ENY2 is a small eukaryotic protein involved in transcription and mRNA export. The binder designed against it here was a nanobody.

The target sequence: MDKTSEEKKREHQIKVKATINQKLIESGERERLKELLRTRLIECGWRDQLKLHCKEIVKQKGLENITVDDLVSEITPRARSLVPDEVKKEMLQRIKAFVGQQSNA

The starting nanobody: QVQLVESGGGLVQVGGSLRLSCVVSGSVSNIKSMGWYRQAPGKRREMVADIFGDGNTEYAGSVKGRFTISRDNAKKTSYLQMNNVKPEDTGVYYCRLLGSSFYWGQGTQVTVSS

Residues are numbered sequentially along each chain, not by an antibody scheme. The site on ENY2 was mostly helical. One side ran from R40 to E56, with a turn at G45. The other ran from R78 to K88, where L82 and the loop residues V83 and P84 offered a nonpolar patch just before the acidic pair D85 and E86.

The nanobody began with CDR3 across the target's C44, P84, D85 and E86, CDR2 against Q49, H53 and R78, and CDR1 reaching D85. Every structure here, and every gain, loss or tie, was estimated by computation rather than measured.

## L98→R + G99→D + S100→H

The first mutant changed three consecutive CDR3 residues, L98→R + G99→D + S100→H, and ranked worse than the start. L98 had rested on the target's L82 and P84, G99 had grazed P84 and D85, and the backbone of S100 had hydrogen-bonded to those of D85 and E86. The mutant could not be placed reliably. A charge on a nonpolar patch, or an acid beside D85, could be costly, but the three effects could not be separated.

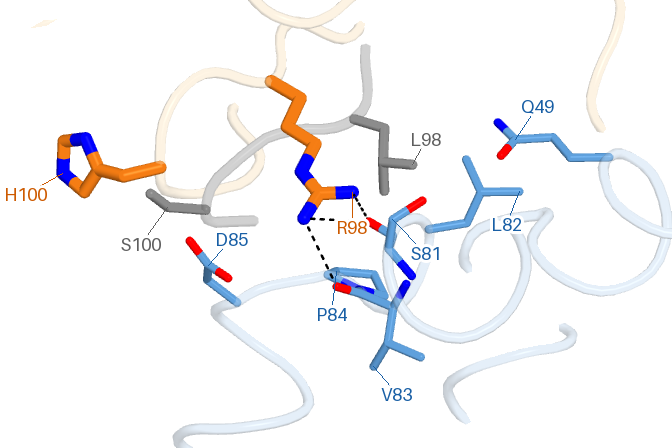
L98→R and S100→H near the target's L82, P84 and D85, with old side chains gray, new ones orange and target residues blue. In every panel, a dashed line is a polar contact in that particular model; the text follows the consensus of the predictions, so the two can differ.

## R96→Y

R96→Y, in CDR3, was predicted to destabilize the complex. The arginine had donated hydrogen bonds to the target's Q49 and the backbone of C44, and the tyrosine mutant found no dependable pose. A rigid ring probably could not copy the reach of that long, flexible donor.

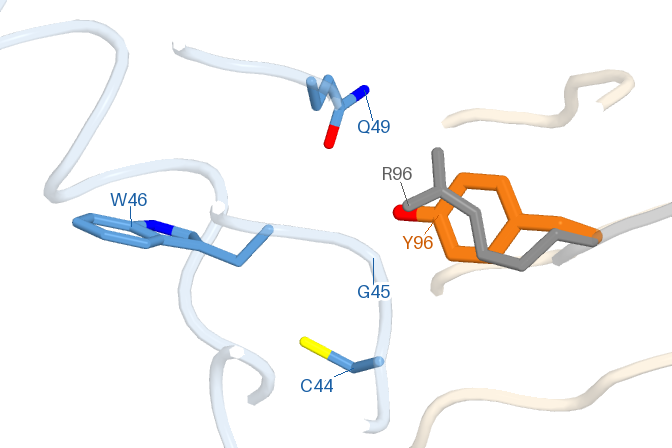
R96→Y laid onto the earlier pose, beside the target's C44, G45, W46 and Q49.

## S101→P

With S101→P, further along CDR3, the design ranked worse. The serine had lain against the target's E86 and hydrogen-bonded to it. Proline has no hydrogen to donate and restricts the backbone, and either property might explain why the mutant's placement became uncertain.

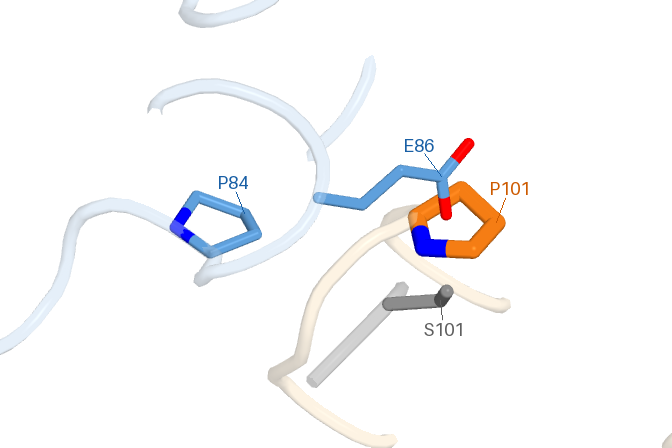
S101→P laid onto the earlier pose, with the target's P84 and E86.

## F102→I

The CDR3 mutation F102→I was predicted to destabilize the complex. The phenyl ring had covered the target's E43, C44 and P84, bridging the two sides of the site. No trustworthy pose emerged with isoleucine, which suggested that being hydrophobic was not enough here and that a broad, flat ring mattered.

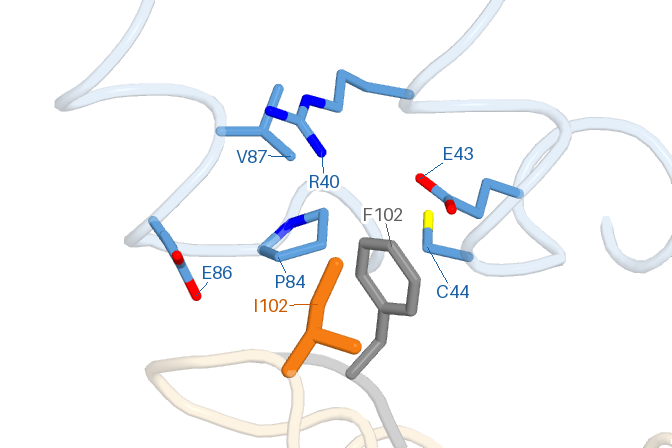
F102→I among the target's R40, E43, C44, P84, E86 and V87.

## S100→G

S100→G left the ranking about where it was, and the start remained the running best. Glycine kept the main-chain hydrogen bonds from CDR3 to the target's D85 and E86, so the serine side chain seemed dispensable. Elsewhere, the binder's L98 reached the target's C44, and the binder's R44 no longer sat near the like charge of the target's R47, with no evident net benefit.

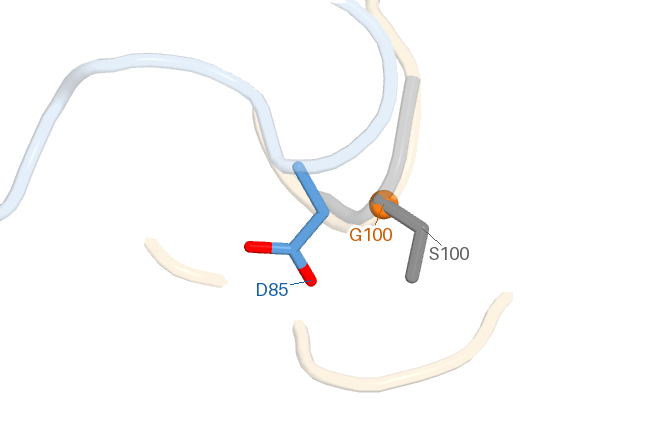
S100→G next to the target's D85.

## Y59→F + L98→F + S101→G

Combining Y59→F + L98→F + S101→G, in CDR2 and CDR3, gave a mutant that ranked worse. Y59 had only brushed the target's L52, whereas L98 had sat on L82 and P84, and S101 had bonded to E86. No reliable structure showed what replaced these contacts. Crowding by the new ring at 98 and loss of the serine hydroxyl were both plausible causes, but neither was isolated.

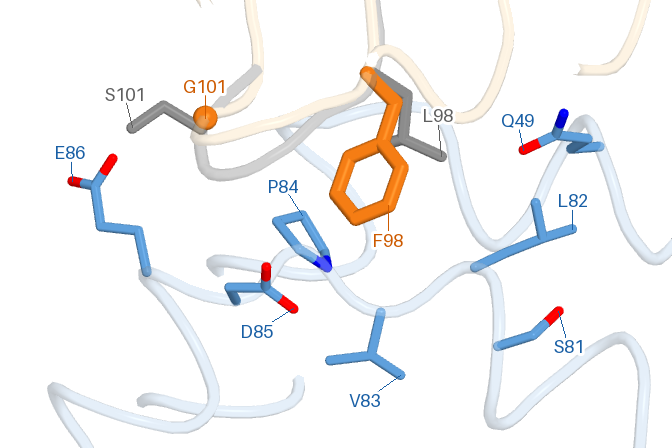
L98→F and S101→G laid onto the earlier pose, near the target's Q49 and S81 through E86.

## G53→K

G53→K, in CDR2, was predicted to stabilize the complex and became the running best. Neither the glycine nor the lysine made lasting contact with ENY2, so the contacts did not explain the gain. An indirect effect on the loop's shape was possible, but that was only a guess.

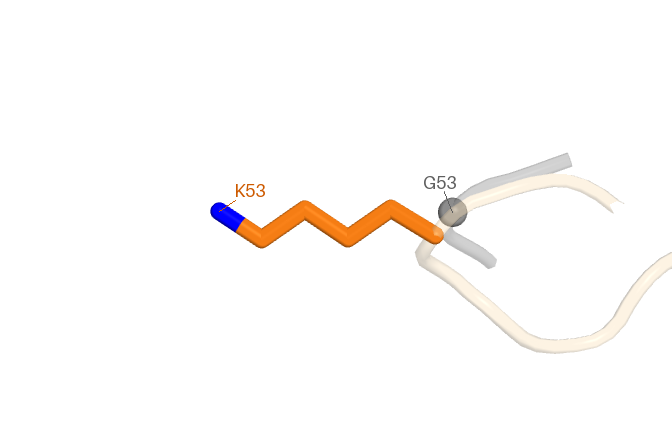
G53→K, with no target residue close enough to draw.

## I31→V

On that background, I31→V in CDR1 ranked about the same and was not kept. The mutation trimmed one carbon from a side chain that had no persistent contact with the target, and valine had none either. A hydrogen bond appeared between the binder's S100 and the target's D85, without moving the ranking.

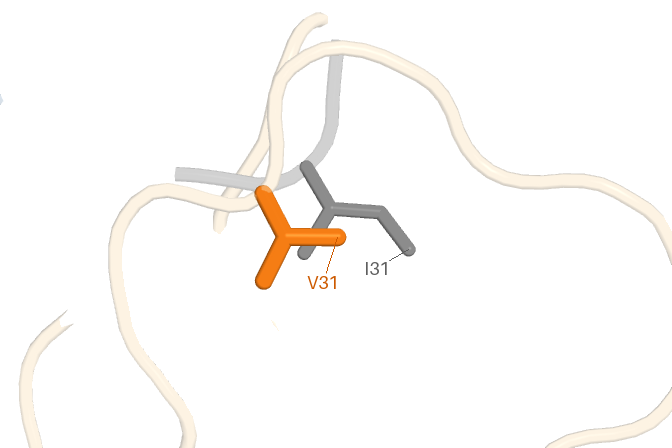
I31→V, with no target residue near enough to be shown.

## F102→Y

F102→Y ranked far better and became the running best, joining K53. In the preceding design, the phenylalanine had touched the target's C44, P84 and E86. Tyrosine kept C44 and P84, extended to G45, W46 and Q49, and hydrogen-bonded to the backbone of L82. It appeared to preserve the useful ring while adding a polar anchor.

The whole pose also shifted. The binder's N30 gained a hydrogen bond to the target's D85, while its K32 lost one to the backbone of S81. Framework residue Y37 left the target's G45, bonding to Q49 and leaning on L52 instead. The predicted gain may therefore have come from this reseating as well as from the hydroxyl's own bond.

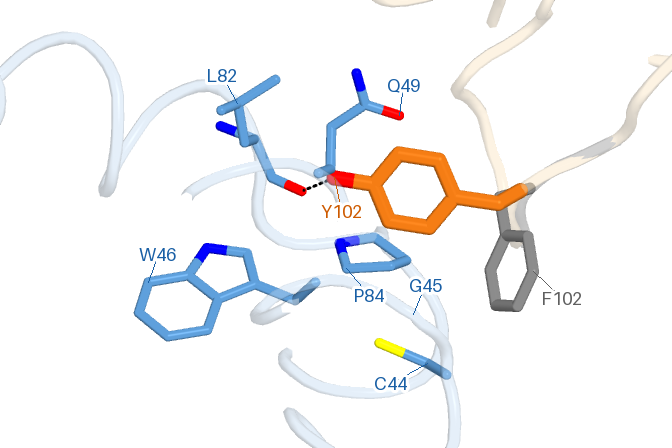
F102→Y, with the old binder laid onto the new pose, among the target's C44, G45, W46, Q49, L82 and P84.

## F52→P

In CDR2, F52→P was predicted to destabilize the complex. By now the binder's F52 made only glancing contact with the target's S81, and proline made no sustained contact at all. The binder's Y37 and D50 both lost hydrogen bonds to the target's H53, hinting that proline had disturbed how the neighboring residues were presented.

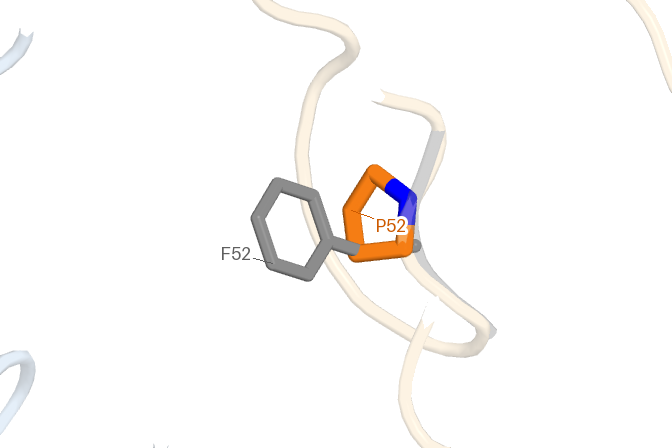
F52→P, with the old binder laid onto the new pose and no target residue close enough to draw.

## L98→I

L98→I was predicted to neither stabilize nor destabilize the complex appreciably, and it was set aside. Leucine had touched the target's L82 and P84, while isoleucine held only P84. As the pose shifted, the binder's K32 settled against L82, and its Y37 traded the target's Q49, L52 and H53 for D48 and the backbone of G45. These exchanges seemed to balance out.

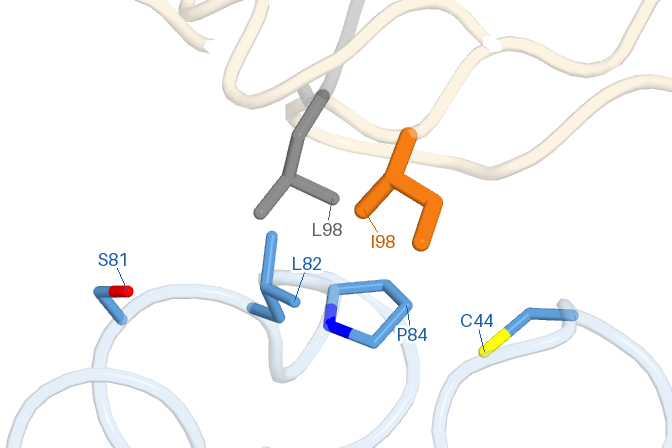
L98→I beside the target's C44, S81, L82 and P84.

## Y102→V

The Y102→V mutant ranked far worse than the running best. Tyrosine had spanned the target from C44 and W46 across to P84 and bonded to the backbone of L82. Valine has neither that reach nor a hydroxyl, and its pose could not be established. Together with the earlier isoleucine, this pointed to a need for an aromatic ring.

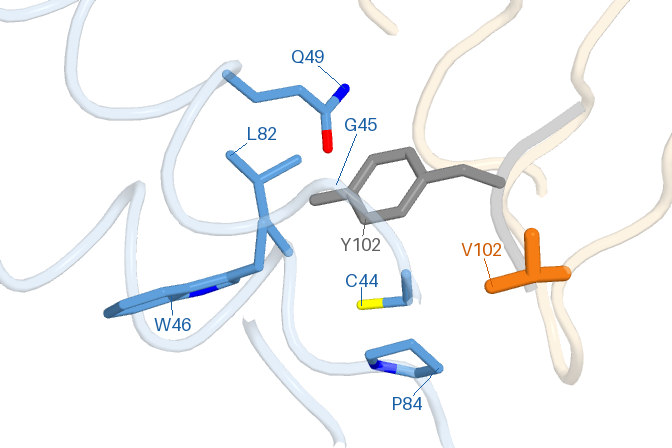
Y102→V with the target's C44, G45, W46, Q49, L82 and P84.

## R96→F

R96→F was predicted to destabilize the complex by a large margin. In this pose the arginine had only skimmed the target's Q49, H53 and L82, and phenylalanine actually made closer contact with Q49. However, the binder's E58 came away from the target's R78, and its S101 lost the hydrogen bond to E86. The local contacts did not account for so large a drop, though the ring may have unsettled the wider interface.

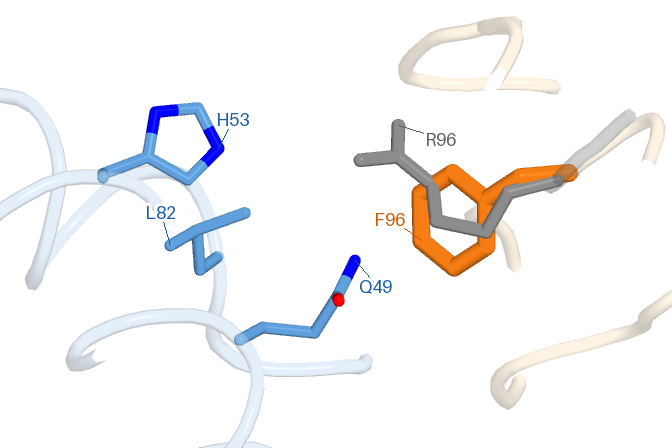
R96→F near the target's Q49, H53 and L82.

## L98→F

Made on its own, L98→F ranked far worse. Leucine had fitted against the target's L82 and P84, and with phenylalanine there was no convincing placement. Since isoleucine had been tolerated, the likely limit was size or shape, with room for a branched aliphatic group but not a ring.

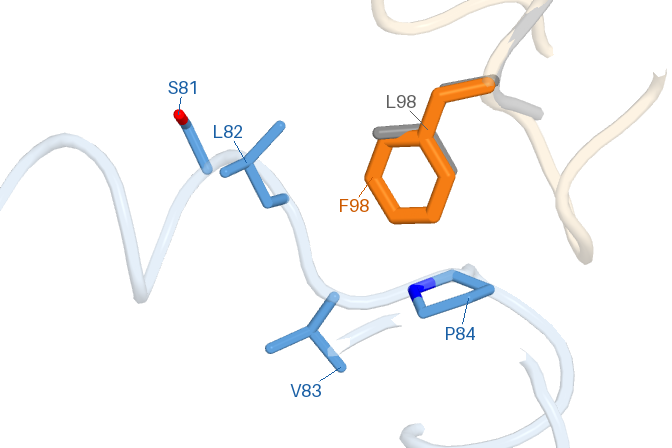
L98→F laid onto the earlier pose, beside the target's S81, L82, V83 and P84.

## I31→V + L98→I + S100→T

Together, I31→V + L98→I + S100→T were predicted to stabilize the complex, and all three were carried into the running best. V31 stayed clear of the target, and I98 again kept P84 while giving up L82. S100 had been making a main-chain hydrogen bond to the target's E86. T100 bonded to the backbones of both D85 and E86, added another hydrogen bond to D85, and nestled against both residues.

The pose shifted much as it had with I98 alone: the binder's K32 met the target's L82, and Y37 returned to G45. The binder's M47 also met Q49. Threonine, with a hydroxyl and a methyl, was an appealing explanation, since the other two mutations had each been neutral. It was never tested alone, however, so the credit belonged to the combination.

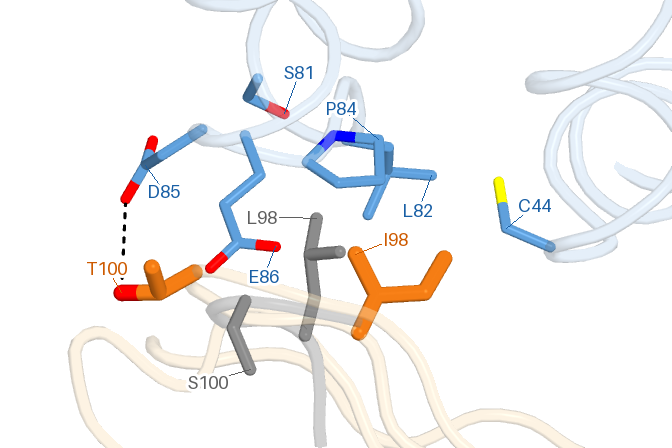
S100→T and L98→I with the target's C44, S81, L82, P84, D85 and E86.

## R96→Y

Tried again on this background, R96→Y ranked far worse. The arginine had been hydrogen-bonding to the backbone of the target's C44, and tyrosine once more left the pose unresolved. Rings at 96 had lost whether or not the arginine was making that bond, so its charge or flexibility probably mattered too.

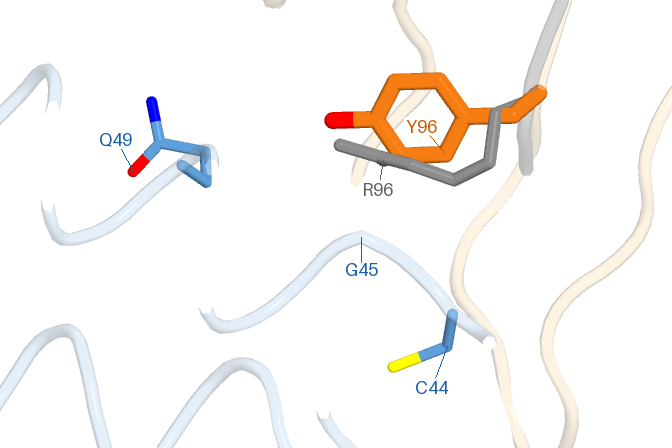
R96→Y laid onto the earlier pose, near the target's C44, G45 and Q49.

## What the predictions favored

The best design overall carried I31→V + G53→K + L98→I + S100→T + F102→Y. It ranked far better than the start, and its predicted interface was moderately confident.

Its sequence: QVQLVESGGGLVQVGGSLRLSCVVSGSVSNVKSMGWYRQAPGKRREMVADIFKDGNTEYAGSVKGRFTISRDNAKKTSYLQMNNVKPEDTGVYYCRLIGTSYYWGQGTQVTVSS

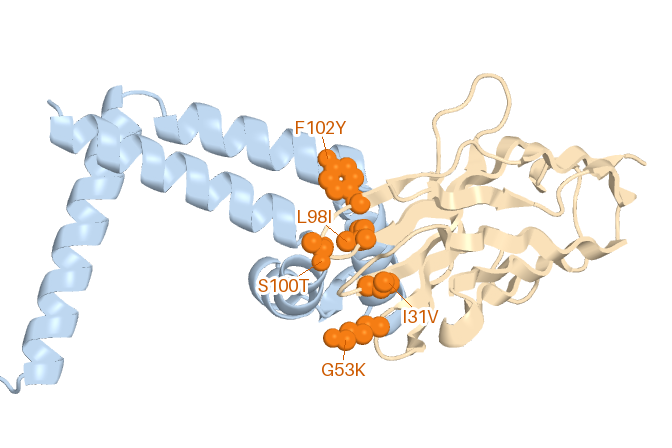
The whole final complex, with the target pale blue, the binder pale orange and the side chains that differ from the start as orange spheres.

The predictions favored a binder built around CDR3. Position 102 called for an aromatic ring, preferably tyrosine, which in the final model lay over the target's E43, C44 and P84 and hydrogen-bonded to E43. Position 96 did best as arginine, reaching the backbone of C44, and position 98 suited leucine or isoleucine against P84. Residues 99 to 101 met the target's D85 and E86 through main-chain bonds and small hydroxyl side chains, with threonine at 100 in the best combination.

Around that core, the binder's N30 and K32 engaged the target's D85, and its E58 and K64 formed salt bridges with R78 and E56. The binder's M47 and F52 covered the target's Q49, while Y37 and W104 bonded to the backbone at G45 and E43. Most of these supporting positions were never varied. Lysine at binder position 53 was favored for reasons the contacts did not reveal.

The predictions argued against rings at binder positions 96 and 98, prolines at 52 and 101, and replacing the ring at 102 with a branched aliphatic side chain.